Mutating a minibinder against a bacterial C-deglycosylation enzyme

The target is the beta subunit of a bacterial C-deglycosylation enzyme.

Target sequence: MPTKLMRLGFDDRILSNKHFQPIALNDNTVGFNLGVYLNYYRGVAISCIDKLELSVNGKSVPEHFICVVINEKKFTVAQLKDLYSEFWGIRNKIDLEVYNGGLPPGEHDIELTLELRNPYMRFAPRVYGMFDSSAHKTMTLAQEVKTL

Starting binder: MSEKIKKYLEELEKYLNSPGFAKFVKKATPEELGKIMAFYRYFKYDNKRPLFLNDKEILQELERAFDIIKKKGGEFNLFDEFR

Structure prediction before any mutation:
Amino acid sequence: MPTKLMRLGFDDRILSNKHFQPIALNDNTVGFNLGVYLNYYRGVAISCIDKLELSVNGKSVPEHFICVVINEKKFTVAQLKDLYSEFWGIRNKIDLEVYNGGLPPGEHDIELTLELRNPYMRFAPRVYGMFDSSAHKTMTLAQEVKTL
Amino acid sequence: MSEKIKKYLEELEKYLNSPGFAKFVKKATPEELGKIMAFYRYFKYDNKRPLFLNDKEILQELERAFDIIKKKGGEFNLFDEFR
Repeated sequence: MPTKLMRLGFDDRILSNKHFQPIALNDNTVGFNLGVYLNYYRGVAISCIDKLELSVNGKSVPEHFICVVINEKKFTVAQLKDLYSEFWGIRNKIDLEVYNGGLPPGEHDIELTLELRNPYMRFAPRVYGMFDSSAHKTMTLAQEVKTL
Repeated sequence: MSEKIKKYLEELEKYLNSPGFAKFVKKATPEELGKIMAFYRYFKYDNKRPLFLNDKEILQELERAFDIIKKKGGEFNLFDEFR
């Protein structure tokens, strides 16, 4: 376990309001999308993601409902640890596609736990700094639908 | 990948593009929908990831997916020959 989490004060930028939107397949709502930006000054490899957990309205989202979209490629949460060659830049949004059947219109309480290894901060052999890109925000489900 | 698996994936894709899918979405639990969508997305969009399932495991998951669809979809009957 890392012993220290660094957190920068850019919380409002982590979760994208306009990319919190319904997902449809052939006009059928199948879930929702959550756009996520990295809360750091430098980009990192995706394999630096140590923890990714999502709750909606106080209810945990099962990991197998989540498809992670990075650079137009799609991965399970379990695959992330192996993505040493996929880079997450500070200007790049990743998307969490959550296939739970969708959410009703209106406001929803979104809690993202996102903790990463910091490859730029090594304290000792195999002891790296960690940074916290978690966010907790009430957001309105956007009207624009992401079609698959 | 075996021809049987390819055929199952093609039939799943046909179903997801059919009016029967709309009926399924209305009747399915989030758990049932999540399993079908996660499985479909794994094979549709991740051509660069090595498969961690052998052919037997893939067939089992496909048969399970179609059992869910048959139970909830009403008019889906394309895979009786593969049961």

All structures and outcomes described here are computed predictions, not laboratory measurements.

The first mutant combines Asn17Thr and Phe21Tyr, and predicted affinity decreases. In the starting binder, Asn17 on helix 1 hydrogen-bonds to the target's Asn26, while Phe21 on helix 2 rests against the target's Leu25, Asn28 and Val30. Threonine may fall short of that bond, or the tyrosine hydroxyl may suit a partly greasy patch poorly. The mutant has no reliable modelled pose to tell these apart, so the starting design remains the current lead.

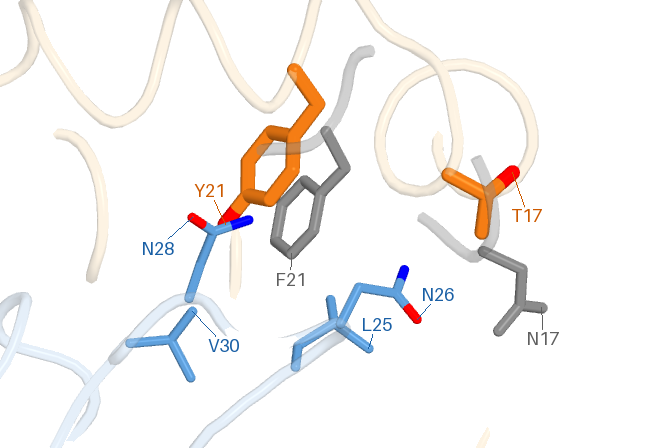
Asn17Thr and Phe21Tyr, with old side chains in gray, new ones in orange, and the target's Leu25, Asn26, Asn28 and Val30 in blue. The close-ups each come from a single predicted structure, whose polar contacts are dashed; the text goes by what most predictions agree on, which may be fewer bonds.

Leu16Pro, in helix 1, is predicted to be deleterious. Leu16 lies against the target's Leu25, and its backbone hydrogen-bonds to the target's Asn26. Proline has less reach and tends to distort helices, so it could disturb both contacts, although the mutant cannot be placed with confidence.

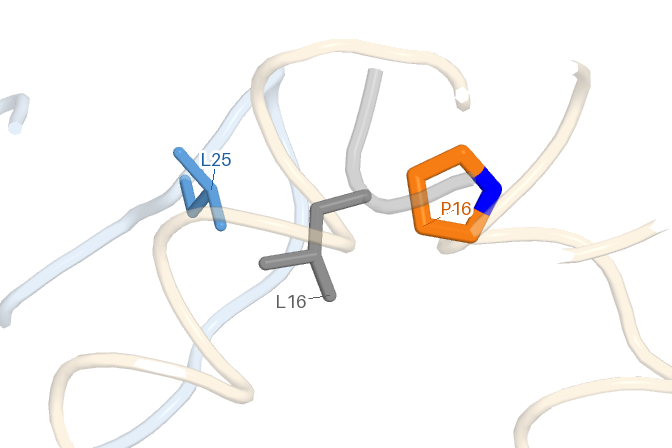
Leu16Pro overlaid on the earlier design's pose, beside the target's Leu25.

Pairing Leu16Ser with Glu31Tyr lowers predicted affinity. Serine gives up the hydrophobic side chain that meets the target's Leu25, and tyrosine replaces a helix 3 glutamate that hydrogen-bonds to the target's His64. Either change could be responsible, and the new binding geometry is uncertain.

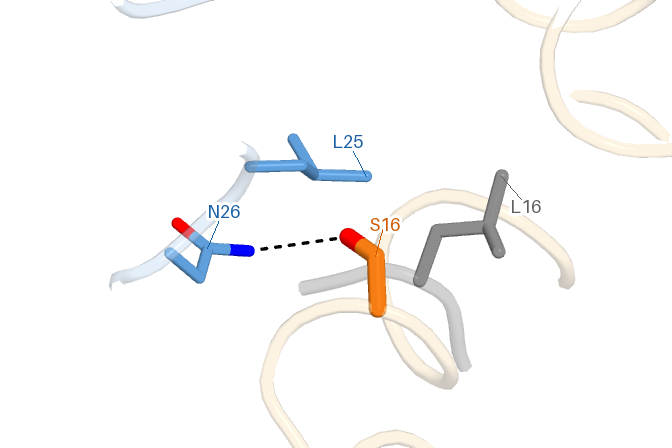
Leu16Ser with the target's Leu25 and Asn26.

Two loop mutations, Tyr45Ser and Pro50Ala, are together predicted to be beneficial. Ser45 keeps the tyrosine's contact with the target's Lys74, and Ala50 grazes the target's Lys74 and Gln79, where proline made no lasting contact. Elsewhere, the binder's Gly34 gains a backbone-to-backbone hydrogen bond with the target's Tyr99, and the binder's Asn47 gains a bond to the backbone of Lys74, while Leu16 loses its bond to the target's Asn26. A less bulky, less constrained loop may let the binder settle closer. Neither mutation can be credited alone, and both enter the current lead.

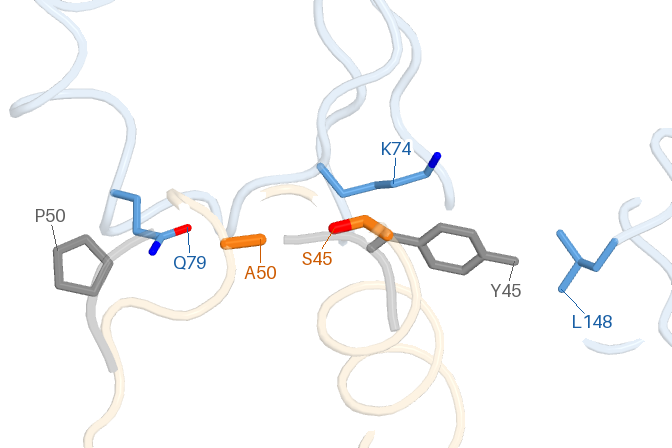
Tyr45Ser and Pro50Ala with the target's Lys74, Gln79 and Leu148.

Lys35Leu, in helix 3, is predicted to be neutral. The lysine touches the target's His64, whereas leucine finds no steady partner. Some other contacts also slip, including the bond between the binder's Gly34 and the target's Tyr99, and it is unclear why these losses cost so little. The mutation is not kept.

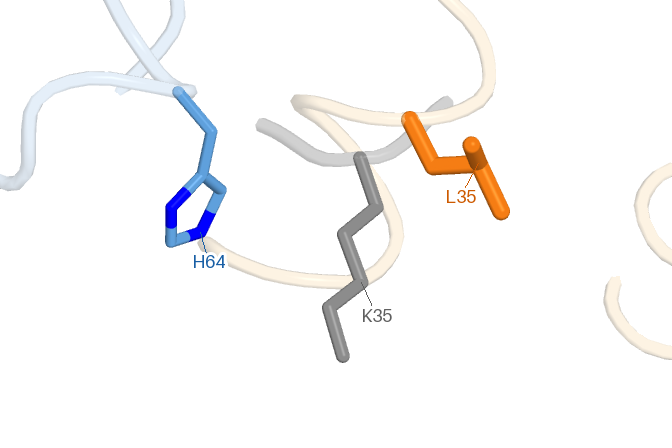
Lys35Leu near the target's His64.

With Met37Gln and Phe52Ala, predicted affinity decreases sharply. Met37, on helix 3, nestles among the target's Leu25, Val30 and Tyr99, while the loop residue Phe52 only brushes the target's Gln79. No dependable pose emerges for the mutant. A polar amide in the hydrophobic site is a plausible cause, but losing the phenylalanine may matter too.

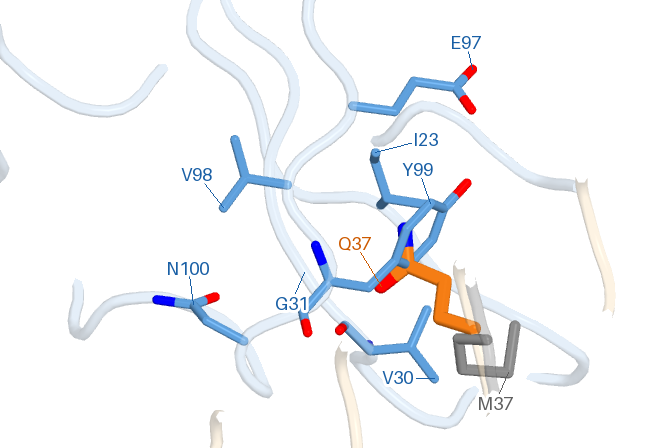
Met37Gln overlaid on the earlier design's pose, with target residues including Val30, Glu97 and Tyr99.

Ala22Leu with Asn47Leu is predicted to be strongly deleterious. Ala22, on helix 2, just reaches the target's Asn28. Asn47, in the loop, leans on the target's Lys73 and hydrogen-bonds to the backbone of its Lys74. A leucine side chain cannot make that bond, and leucine may also be too large at position 22, though the pose is too uncertain to check.

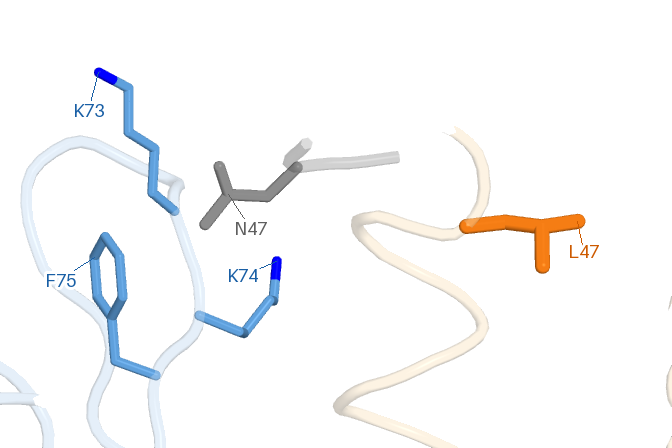
Asn47Leu overlaid on the earlier design's pose, with the target's Lys73, Lys74 and Phe75.

Met37Tyr on its own brings a large decrease in predicted affinity, and the binder no longer docks convincingly. Methionine is slim and flexible, able to mould itself to the target's Leu25, Val30 and Tyr99. A rigid ring tipped with a hydroxyl probably fits that space badly.

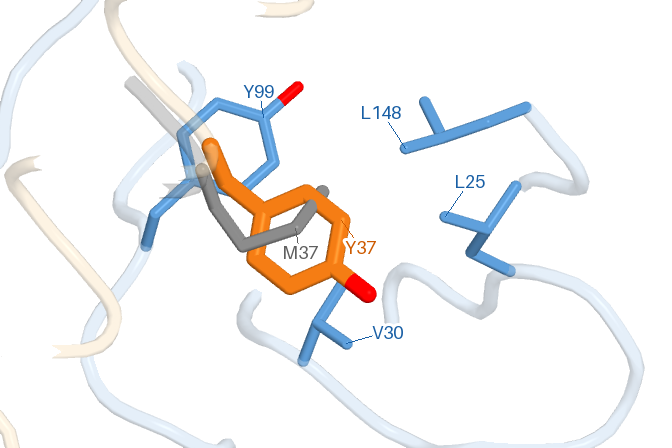
Met37Tyr with the target's Leu25, Val30, Tyr99 and Leu148.

Leu33Glu, one turn earlier on helix 3, is predicted to be highly deleterious. Leu33 covers the target's Val30, and the mutant has no well-defined bound position. The likely problem is that glutamate is costly to pull out of water, and a valine offers its charge nothing in return.

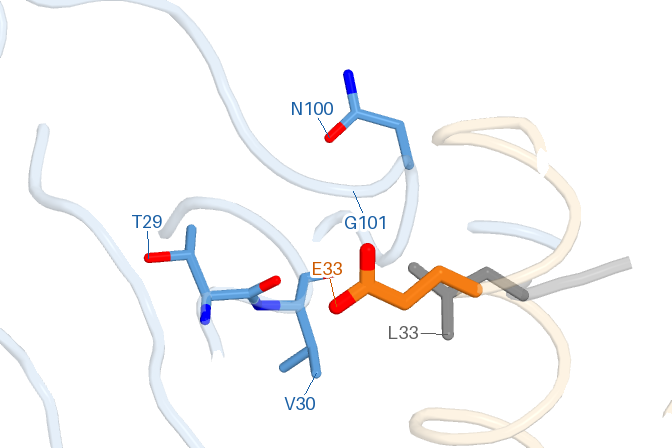
Leu33Glu overlaid on the earlier design's pose, with the target's Thr29, Val30, Asn100 and Gly101.

For Ala22Val, predicted affinity decreases. The alanine's light touch on the target's Asn28 hardly explains this, and the valine's contacts cannot be read reliably. Alanine favors helices and takes little room, so a preference for a small residue would fit both this mutant and the one containing Ala22Leu.

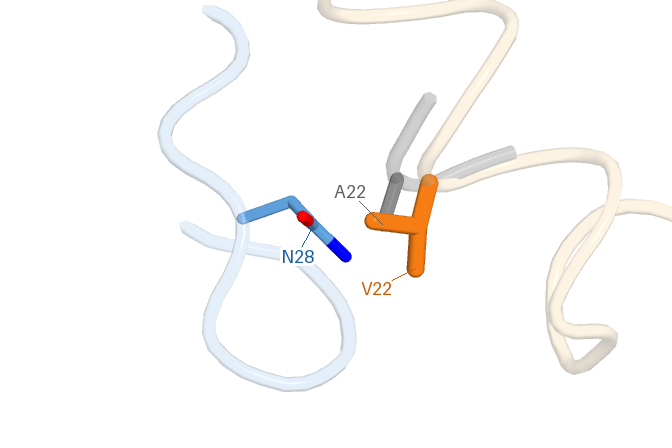
Ala22Val beside the target's Asn28.

Leu33Ile increases predicted affinity. Isoleucine preserves the contact with the target's Val30 and adds one with its Gly101. Unlike glutamate, it keeps the position hydrophobic, and branching closer to the backbone appears to match this surface better than leucine does. Ile33 joins the current lead.

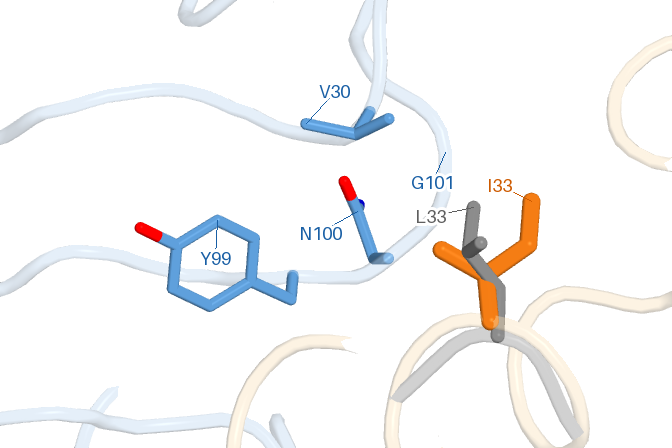
Leu33Ile with the target's Val30, Tyr99, Asn100 and Gly101.

The helix 3 pair Arg41Lys and Tyr42Phe is predicted to be deleterious. Lys41 retains the arginine's salt bridge to the target's Glu97, but loses its hydrogen bond to the target's Tyr99 and its contact with Cys67. Tyr42 hydrogen-bonds to the target's Gln79, whereas Phe42 holds no stable contact. A new contact between the binder's Tyr40 and the target's Leu25 apparently fails to compensate. Both mutations look conservative, yet both shed interactions, so either could carry the cost.

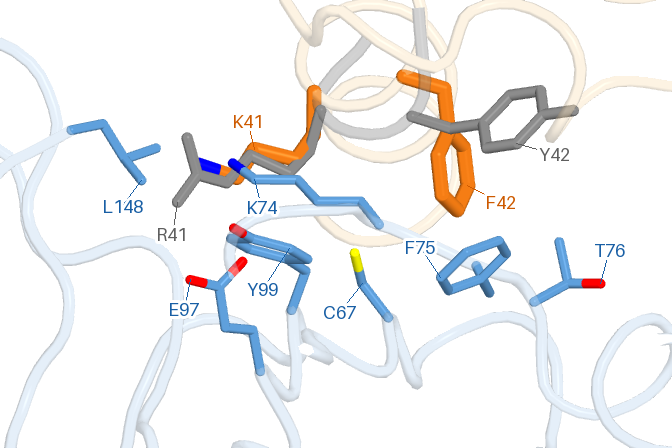
Arg41Lys and Tyr42Phe with target residues including Cys67, Lys74, Phe75, Glu97 and Tyr99.

Met37Glu makes predicted affinity decrease steeply, leaving no trustworthy pose. It puts a negative charge where methionine meets the target's Leu25, Val30 and Tyr99. Together with the glutamine and tyrosine mutants, this suggests a site that needs a side chain both nonpolar and adaptable in shape.

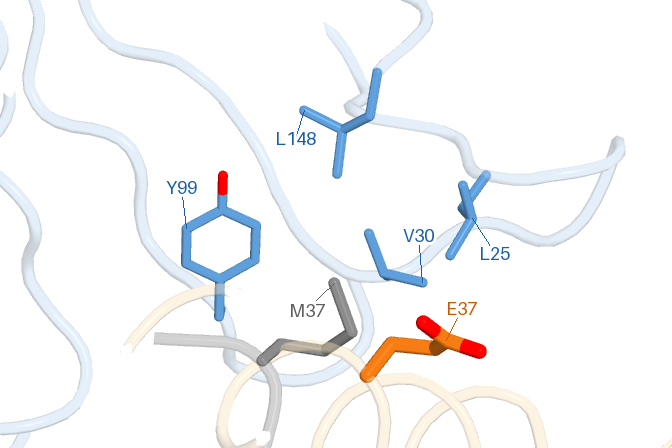
Met37Glu with the target's Leu25, Val30, Tyr99 and Leu148.

Leu62Phe, in helix 4, is predicted to be beneficial. Neither residue has a persistent contact with the target, and the only change at the interface is that the binder's Glu31 stops touching the target's Phe65. The contacts do not explain the gain, though better packing within the binder is one possibility. Phe62 is carried forward.

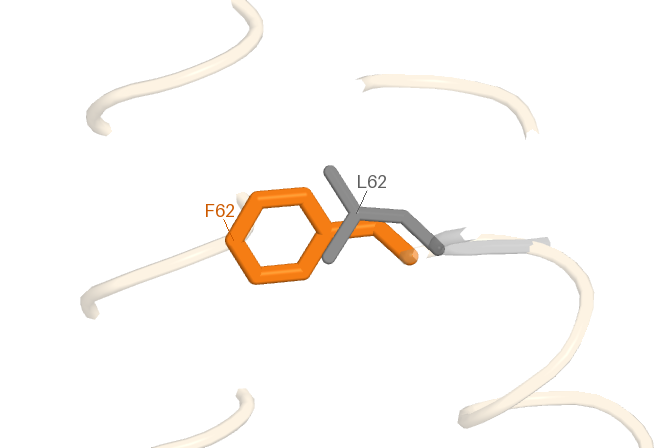
Leu62Phe, with no target residue close enough to be drawn.

When Val25Leu and Ala38Gly are made together, predicted affinity decreases. On helix 2, the new leucine presses against the target's Asn28 and Val30, which valine only skimmed, but the binder's Ile33 loses its own hold on Val30. On helix 3, glycine gives up the alanine's packing against the target's Phe65 for faint contacts with His64 and Tyr99. The leucine may displace its neighbor, or the glycine may loosen the helix.

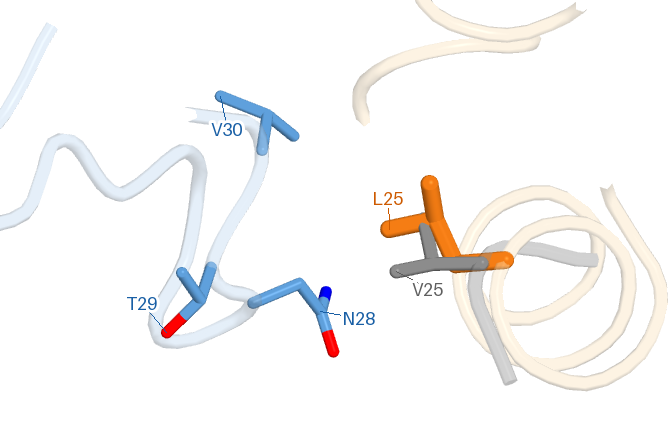
Val25Leu with the target's Asn28, Thr29 and Val30.

Arg41Lys, now tried alone, is predicted to be strongly deleterious. Arg41 lies along the target's Lys74, Tyr99 and Leu148 and forms the salt bridge with Glu97. Here lysine touches only the target's Cys67 and Tyr99, and the binder's Tyr42 also loses the target's Phe75. Contacts regained by the binder's Leu16 and Glu31 do not make up for this. Lysine kept the salt bridge in the earlier double mutant, so arginine's advantage may be that its longer, broader side chain holds the bridge and the surrounding contacts more dependably.

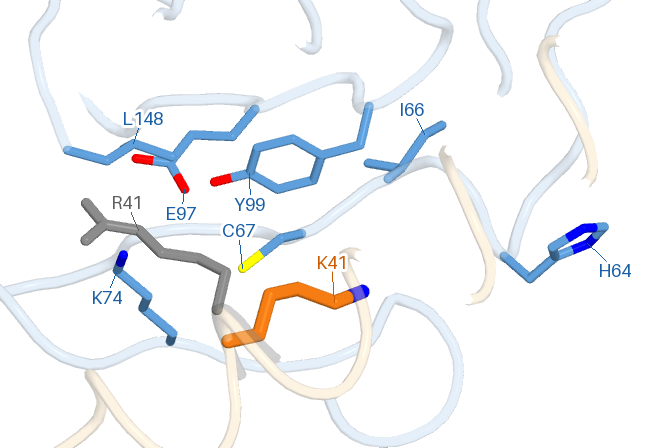
Arg41Lys with target residues including Cys67, Lys74, Glu97, Tyr99 and Leu148.

Combining Gly34Ile and Tyr42Asp greatly decreases predicted affinity. The binder's Gly34 comes close enough to the target's Tyr99 for their backbones to hydrogen-bond, and Tyr42 now spreads across the target's Lys74, Phe75, Thr76 and Gln79. Isoleucine could block that close approach, while a short, charged aspartate would probably cover the other patch poorly. With both changed and no credible pose, their effects cannot be separated.

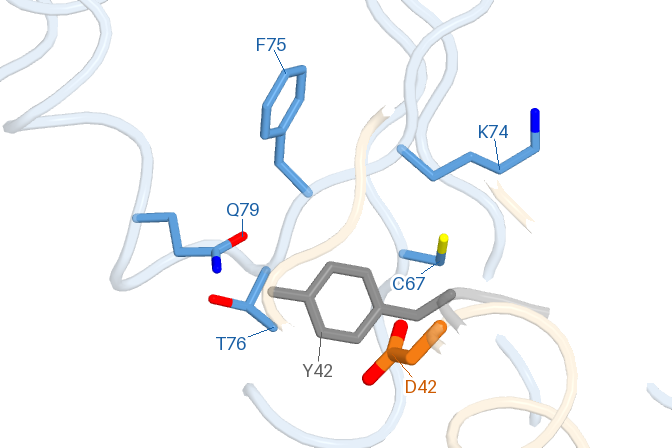
Tyr42Asp overlaid on the earlier design's pose, with the target's Cys67, Lys74, Phe75, Thr76 and Gln79.

Tyr42Leu is predicted to be beneficial and enters the current lead. Leucine gives up the target's Gln79, including the hydrogen bond, but keeps Lys74, Phe75 and Thr76 and adds Cys67. The bond therefore seems dispensable when the hydrophobic fit is good. Shape probably matters as well, since phenylalanine made no stable contact here when paired with Arg41Lys.

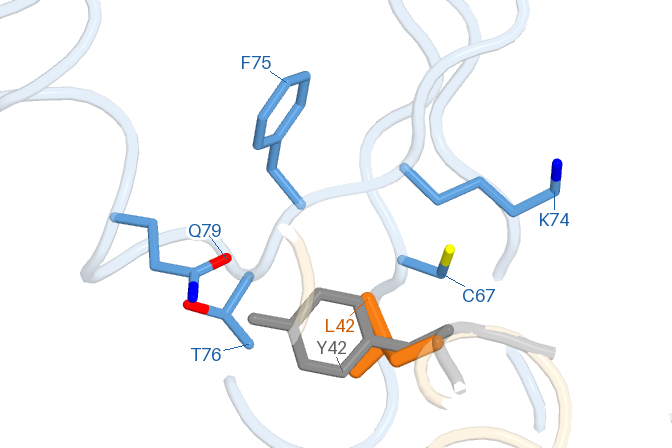
Tyr42Leu with the target's Cys67, Lys74, Phe75, Thr76 and Gln79.

This mutant is the best design overall. It carries Leu33Ile, Tyr42Leu, Tyr45Ser, Pro50Ala and Leu62Phe, and its predicted affinity is far higher than that of the starting binder.

Final binder: MSEKIKKYLEELEKYLNSPGFAKFVKKATPEEIGKIMAFYRLFKSDNKRALFLNDKEILQEFERAFDIIKKKGGEFNLFDEFR

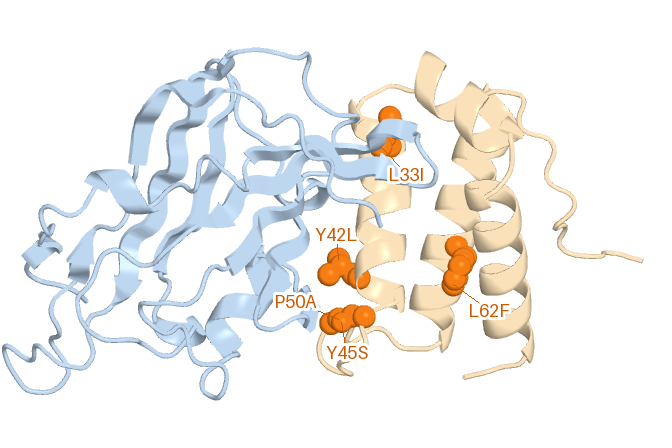
The final complex, with the target in pale blue, the binder in pale orange, and side chains that differ from the start as orange spheres.

Against this target, the predictions favor a binder that covers the patch around the target's Leu25, Val30 and Tyr99 with well-fitted nonpolar side chains. Helix 3 supplies methionine at 37 and isoleucine at 33, supported by Leu16 and Phe21 from the first two helices. Glycine at 34 leaves room for a backbone bond to the target's Tyr99. Further along, the favored residues are arginine at 41, paired with the target's Glu97, and leucine at 42, against the target's Cys67 and Phe75.

In the binder's following loop, the predictions favor Ser45 and Ala50 as a pair. In the final model, Ser45 hydrogen-bonds to the backbone of the target's Lys74, and the backbone of Ala50 bonds to the target's Gln79. Away from the interface, phenylalanine is preferred to leucine at binder position 62.

The predictions argue most clearly against negative charge at binder positions 33 and 37, tyrosine at 37 and lysine at 41, and also against proline at 16 and valine at 22. Keeping Asn17, Phe21, Val25, Glu31, Gly34, Ala38 and Asn47 is more tentative advice, because each was changed only alongside another mutation.